Client: The target is a thioredoxin domain-containing protein from Flavobacterium, possibly just one domain: MLPVGSNADEIAKRIQQRDSSKIGTRLPTFVAGELDDSIFYSADTTRITFYYFWYDCGEACFGQIDALNELQKKYSGNVDFISVTNLNKTRLLEVIEKKSFNFKHCMITQEEINNLGFANGYPLTLITVDGVIKLCKSGGPITHEAIEKWKDEYMKVLNTYL

The starting design is an 88-residue minibinder: MEEVERIAENVAENLGLENLELKLSAERLYEFKEELEDGSVVVIQIERDGDDYWVNVFFLDLNNEMYYPDEFGRYPRDVVRELKRARR

The two are predicted to dock like this:
């Protein structure tokens, strides 16, 4: 751990290294509740799956939803788009009624999310291929240009594996 | 600096945080923290790259280790409310 005066670049590197360490590893399978009270099984997703882990963290979580909807529209049929949140059903419905969010919504329990072993913070974006993580990005862009840059990065990864 | 504070306040409002404090301020990295009633800490970490901003929100337990909030998908303030009930 470096002294504070040199630490900003080192902290940013540690965040990036944490995300990078997930690439090539298998996302453990999990189960979660769906809005219609059915059970989501991550083991049953298609070959390419785009996960967005989030909760009620303002612009950090909500700022890119329109861009995520564009990805969902463009790649539906080839990619599963899964929203994973620890919100309860009532609050989840309130949030998605205010802003269209066209992913499949899954409510994960604390036990299941703890078993996934993430230490990345929110929001968290994962792209998996055959259950193997190919993209892991913690945090969310706030500005329009940052949102569009990362939408393009997500498309590059998706296009690689189509 | 003004945009960083706006972003932090927006996140804090959605999380129900009332006592957020700036704890790290460097050219490209800002951390705002609030200690919760159980001694855990919420962190709003903002990275700046020119006019672009990136935000990560996470929670630290009493051992300064990251954790995820309550299994029922509650806001941090809901977690605090549940911890208050448990102390009764």
């Amino acid at each position: 751990m470096l002294p504070v005066g040199s630490n900003a670049d080192e902290i940013a590197k540690r965040i990036q290294q944490r995300d990078s360490s997930k690439i090539g590893t298998r996302l453990p399978t999990f189960v979660a509740g769906e809005l219609d009270d059915s059970i989501f099984y991550s083991a049953d997703t298609t070959r390419i799956t785009f996960y967005y882990f989030w909760y009620d963290c303002g612009e950090a979580c909500f700022g890119q939803i329109d861009a995520l909807n564009e990805l969902q529209k463009k790649y539906s049929g080839n990619v599963d788009f899964i929203s994973v949140t620890n919100l309860n059903k009532t609050r989840l419905l309130e949030v998605i009624e205010k802003k269209s969010f066209n992913f499949k919504h899954c409510m994960i329990t604390q036990e299941e999310i703890n078993n996934l072993g993430f230490a990345n913070g929110y929001p968290l974006t994962l792209i998996t291929v055959d259950g193997v993580i190919k993209l892991c990005k913690s945090g969310g862009p706030i500005t329009h240009e940052a949102i569009e840059k990362w939408k393009d990065e997500y498309m590059k990864v998706l296009n690689t594996y189509l | 600096m003004e945009e960083v504070e706006r972003i932090a306040e927006n996140v804090a409002e959605n999380l129900g945080l009332e006592n957020l404090e700036l704890k790290l301020s460097a050219e490209r990295l800002y951390e705002f923290k609030e200690e919760l009633e159980d001694g855990s800490v919420v962190v709003i970490q903002i990275e700046r790259d020119g006019d672009d901003y990136w935000v990560n929100v996470f929670f630290l337990d009493l051992n300064n280790e990251m954790y995820y909030p309550d299994e029922f998908g509650r806001y941090p303030r809901d977690v605090v409310r549940e911890l208050k009930r448990a102390r009764r």

Where do they meet?

Consultant: Binder strand 4 forms backbone hydrogen bonds with target Y122, G140 and I142. The binder's first helix lies against target Y55, C57, G58, E59 and I142, while a binder loop reaches target I113 and F118. All structures and outcomes here are computed, not measured, with each effect judged by comparing predicted interfaces. We compare each variant with the reference, the best design so far.

Client: What's the binding outcome of E47Q with F58Y?

Consultant: A predicted improvement, so both enter the reference. Before and after, position 47 in strand 3 only grazes target A12, and position 58 in strand 4 grazes target G121. Elsewhere, binder L24 now meets target A8, and binder G73 makes a backbone hydrogen bond to target Y55. Those may help, but neither mutation can be credited alone.

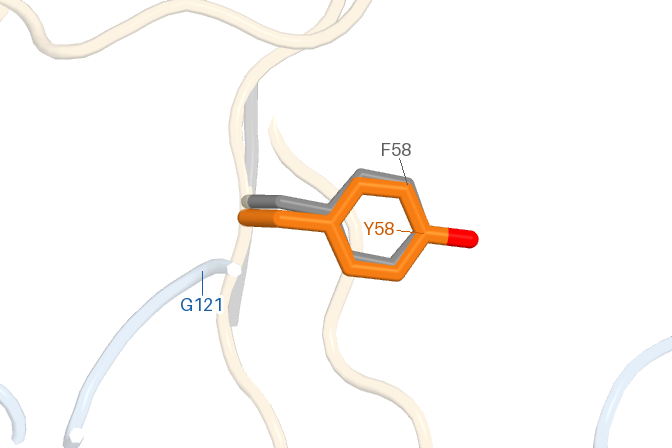
F58Y beside target G121, with the old side chain gray, the new one orange and target residues blue. The close-ups each come from a single predicted structure, whose polar contacts are dashed; the text counts only contacts that most of the models share.

Client: V11I: keep or toss?

Consultant: Either; predicted binding is about the same, so valine stays. It rests on target C57 from helix 1, and isoleucine's extra carbon also reaches target A60, apparently to little benefit.

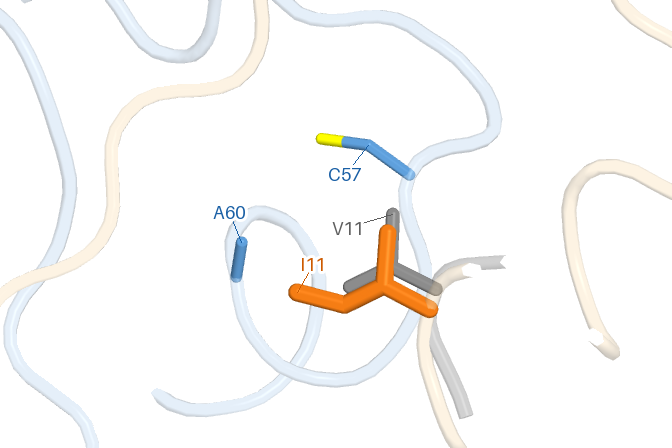
V11I with target C57 and A60.

Client: Is L29H with E71N a gain or a loss?

Consultant: Seemingly a large loss, with a different predicted pose. Binder L29, in strand 2, leaves hydrophobic target A8 and I11; the histidine sits against target Y55, D56 and C57, hydrogen-bonding to D56's backbone. Binder loop position 71 gives up a backbone hydrogen bond to target Y55 and contact with N88, and merely brushes target N120. Polar histidine may suit leucine's patch poorly, though either mutation could be responsible.

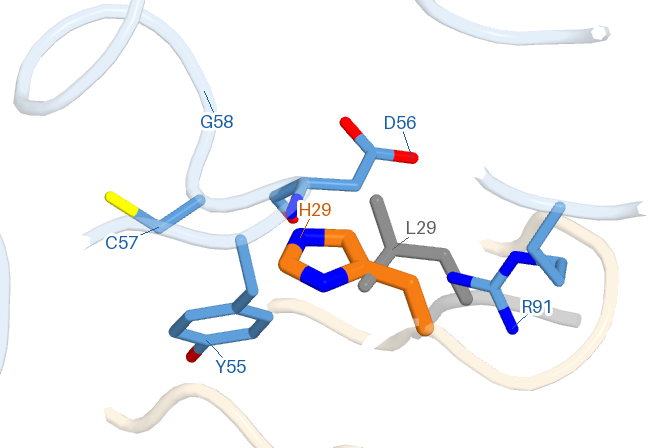
L29H, with the old binder overlaid on the new pose, and target Y55, D56, C57, G58 and R91.

Client: Does N14H help or hurt?

Consultant: It helps in the prediction and joins the reference. In helix 1, asparagine lies against target G58. Histidine keeps that contact, adds target C57 and F62, and hydrogen-bonds to target D56. A ring offering both a flat face and polar nitrogens plausibly suits this mixed surface, even though binder W54 and D70 lose some contacts.

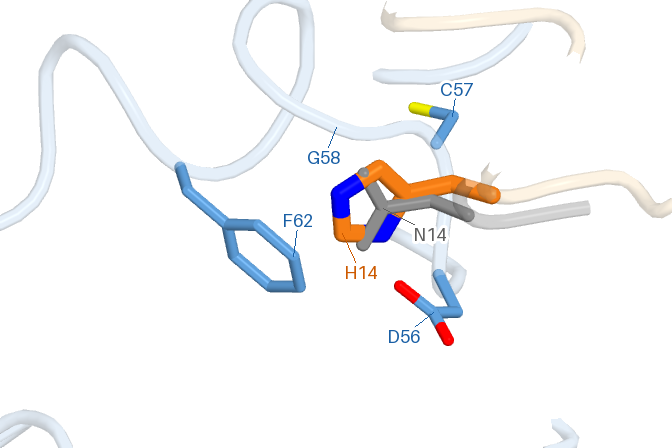
N14H with target D56, C57, G58 and F62.

Client: What comes of N10D with V11I?

Consultant: A reduction in predicted binding. Both sit in helix 1. Aspartate retains asparagine's hydrogen bond to the backbone of target E59, but brings a negative charge near that glutamate. Position 11 skims target C57 and A60 either way, and binder D52 loses its salt bridge to target K149. Since V11I is neutral in the earlier reference, repulsion is the likelier cause.

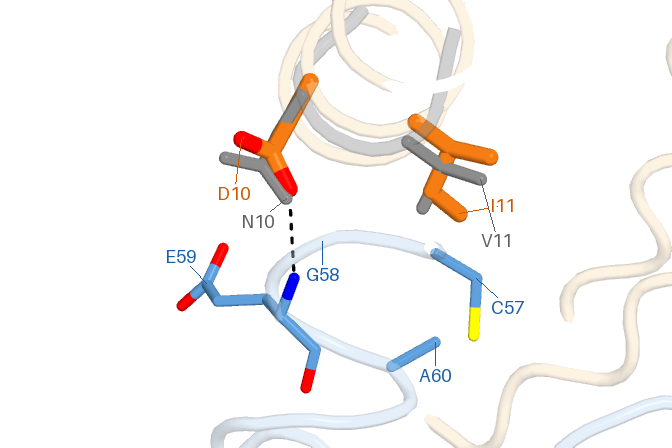
N10D and V11I with target C57, G58, E59 and A60.

Client: Keep or toss L60F?

Consultant: Toss; predicted binding is far worse. Neither side chain at this strand 4 position touches the target steadily, and nearby binder residues actually gain contacts. The contacts don't explain the drop.

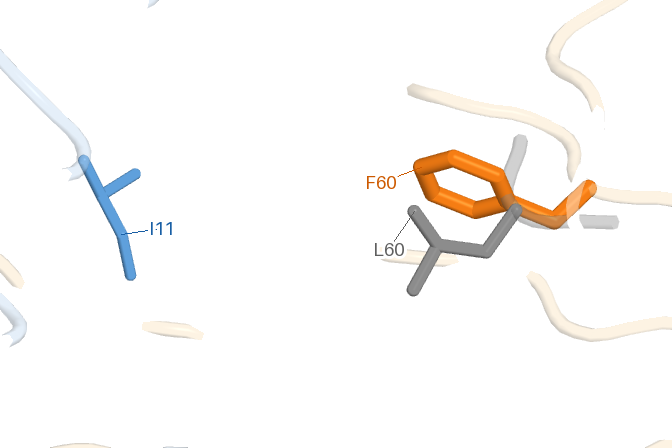
L60F with target I11.

Client: Is W54F with F59L a gain or a loss?

Consultant: A large predicted loss, and the pose shifts. Both are in strand 4. Phenylalanine at 54 keeps tryptophan's contacts with target P141 and W150 and adds target A146, while position 59 has no stable contact before or after. The smaller ring at 54 may fill the site less well, but F59L could also matter.

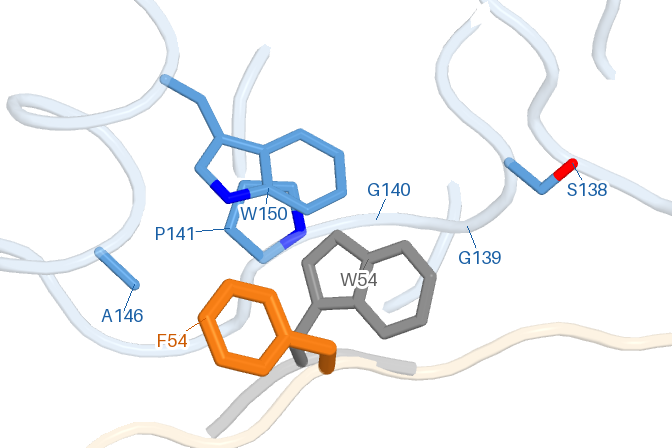
W54F with target S138, G139, G140, P141, A146 and W150.

Client: Does W54F with P76L help or hurt?

Consultant: It hurts predicted binding greatly, again shifting the pose. Position 54 still meets target P141 and W150, and binder loop position 76 makes no lasting contact as either residue. Two large losses sharing W54F suggest tryptophan's broad ring matters, although neither isolates it.

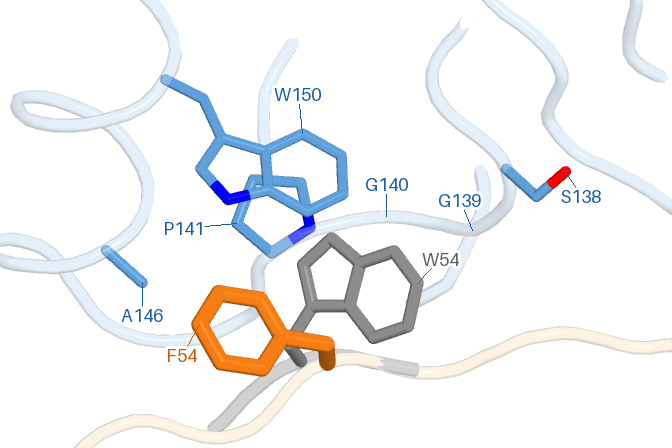
W54F with target S138, G139, G140, P141, A146 and W150.

Client: What's the outcome of Y58F?

Consultant: A predicted reduction, so tyrosine stays. Both rings only graze target G121, and the hydroxyl has no evident partner. Binder D70 gains a backbone hydrogen bond to target Q110, while binder D52 loses its salt bridge to target K149, so the effect may be indirect.

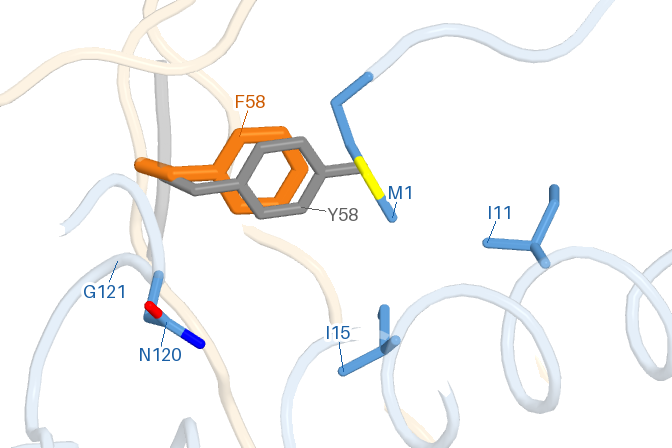
Y58F with target M1, I11, I15, N120 and G121.

Client: Y68S: keep or toss?

Consultant: Toss, tentatively; predicted binding is probably worse. This loop tyrosine rests against target F118, whereas serine hydrogen-bonds to that residue's backbone. Binder H14 also loses target F62. A small polar group may not make up for an aromatic surface.

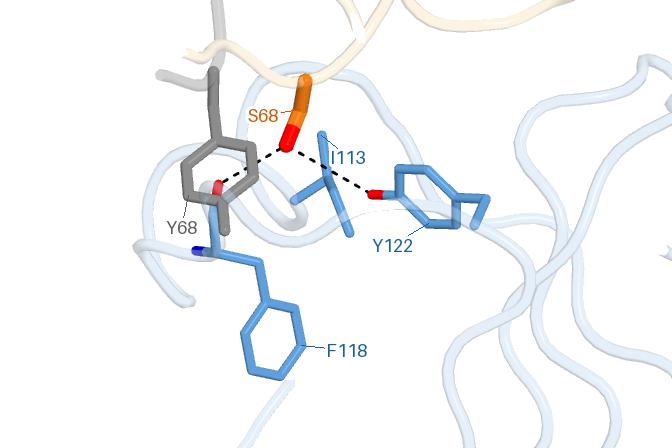
Y68S, with the old binder overlaid on the new pose, and target I113, F118 and Y122.

Client: Is L24S with E82Y a gain or a loss?

Consultant: A loss, as modelled. Leucine in strand 1 lightly touches target G5 and A8; serine brushes only A8. Position 82, in helix 2, has no regular target contact either way. Less hydrophobic cover might matter, but such faint contacts don't settle the cause.

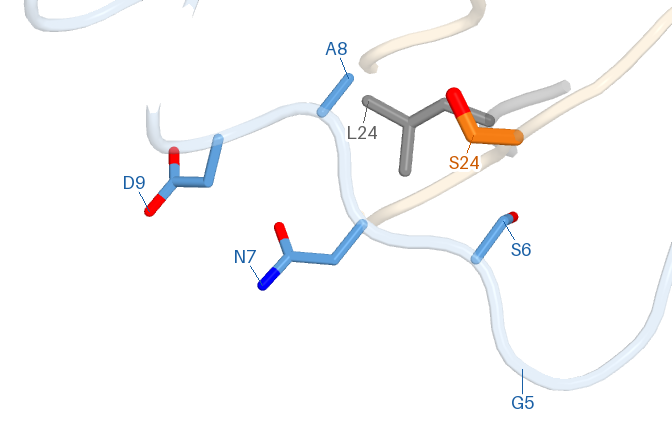
L24S with target G5, S6, N7, A8 and D9.

Client: Does I7E help or hurt?

Consultant: It hurts, with a large predicted drop. Both residues lie against target I142 from helix 1, but glutamate puts a charge on a hydrophobic partner. That seems to unsettle the helix's contacts: binder R6 loses its salt bridge to target E59, binder N10 its hydrogen bond there, and binder L15 its contact with target Y55.

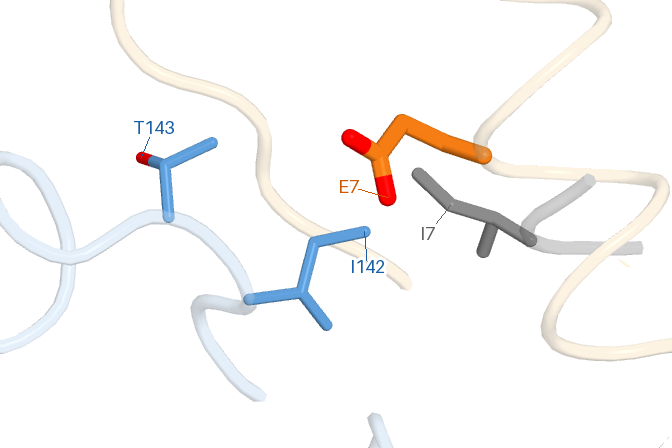
I7E with target I142 and T143.

Client: What's the outcome of N10F with V11I?

Consultant: A large predicted reduction. Phenylalanine still touches target E59 but cannot supply asparagine's hydrogen bond. Position 11 brushes target C57 and A60 as before, now also E59. Binder R6 loses its salt bridge, and binder H14 and L15 lose target F62 and Y55, respectively. N10F is the likelier cause, given V11I's earlier neutrality.

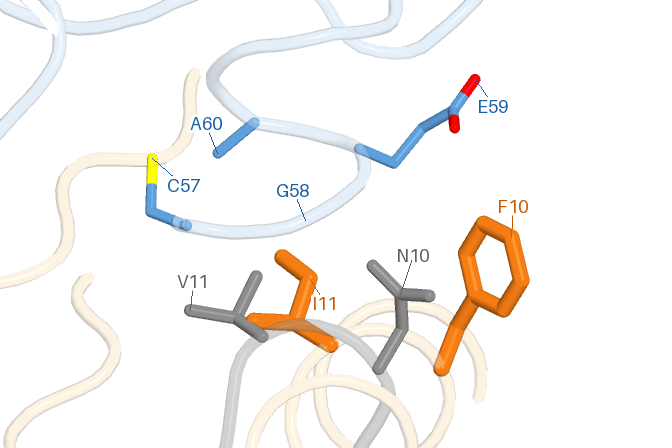
N10F and V11I with target C57, G58, E59 and A60.

Client: Keep or toss Y58L with R81H?

Consultant: Keep; predicted binding improves, making this the reference. Leucine grazes target N120 as well as G121, while position 81 in helix 2 has no steady contact before or after. The pose shifts, and binder F59 now rests against target Y122. That aromatic contact may help, but the two mutations' effects can't be separated.

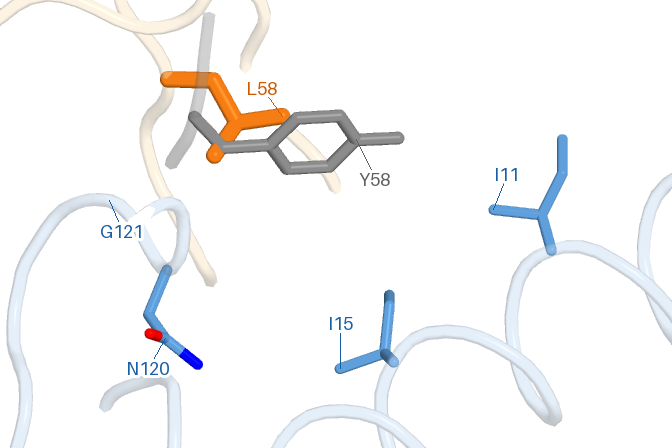
Y58L with target I11, I15, N120 and G121.

Client: Is K84A a gain or a loss?

Consultant: Seemingly a large loss, with the binder predicted to sit differently. Neither lysine nor alanine at this helix 2 position holds a target contact, so direct interactions offer no explanation.

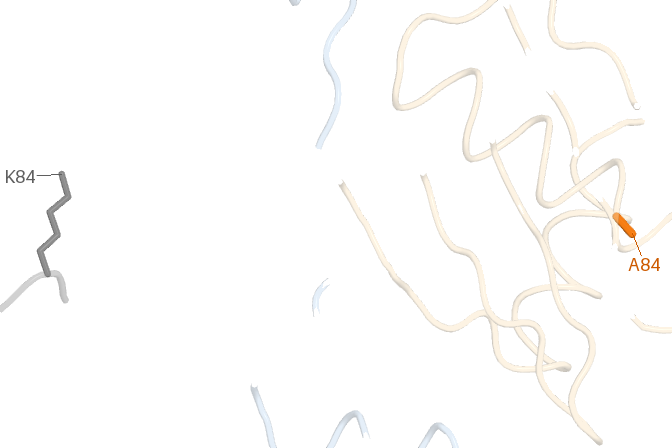
K84A, with the old binder overlaid on the new pose and no target residue close enough to draw.

Client: Does N10F with M66P help or hurt?

Consultant: It hurts predicted binding greatly. Position 10 again loses its hydrogen bond to target E59's backbone, and binder R6 its salt bridge. Binder V11 and H14 lose target C57 and D56, respectively. In the loop, methionine covers target A119 and G121, but the shorter, rigid proline reaches only A119. Either mutation could contribute, though the helix losses echo the other N10F variant.

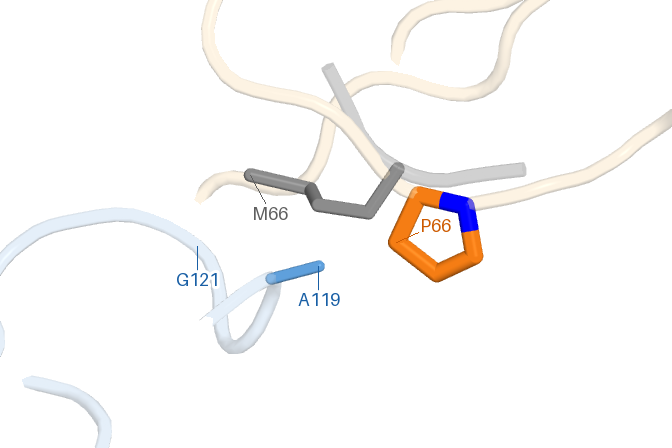
M66P with target A119 and G121.

Client: Which design is best overall?

Consultant: The one carrying N14H, E47Q, F58L and R81H. Its predicted binding is far better than the start's, and its interface is modelled with confidence: MEEVERIAENVAEHLGLENLELKLSAERLYEFKEELEDGSVVVIQIQRDGDDYWVNVLFLDLNNEMYYPDEFGRYPRDVVHELKRARR

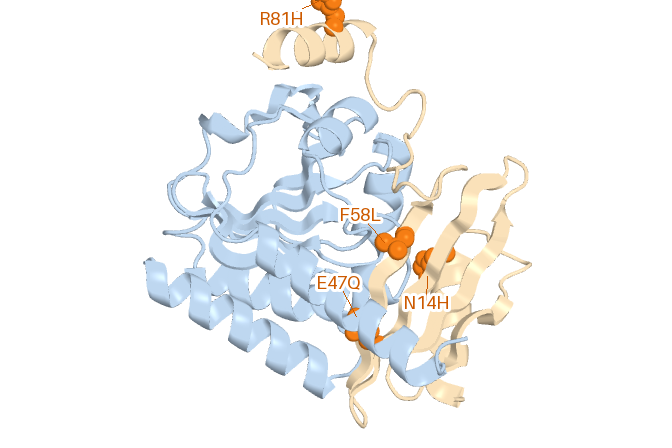
The final complex, with the target pale blue, the binder pale orange and side chains that differ from the start as orange spheres.

Client: What does this target want from a binder?

Consultant: The predictions favor a strand whose backbone pairs with target Y122, G140 and I142, here through binder V57, V55 and Y53. Beside it, they favor hydrophobic I7 against target I142 and histidine at 14 against target D56 and F62. Neutral, hydrogen-bonding N10 and positive R6 appear to suit target E59, while valine suffices at 11.

With less certainty, they favor tryptophan at 54 against target W150, leucine at 29 on target A8 and I11, and an aromatic at 68 by target F118. Position 58 need not be aromatic, since leucine does well alongside H81.

They argue against a negative charge at 7, aspartate or phenylalanine at 10, and probably a smaller ring at 54. They also disfavor L60F and K84A, so a position without target contacts is not necessarily free to change.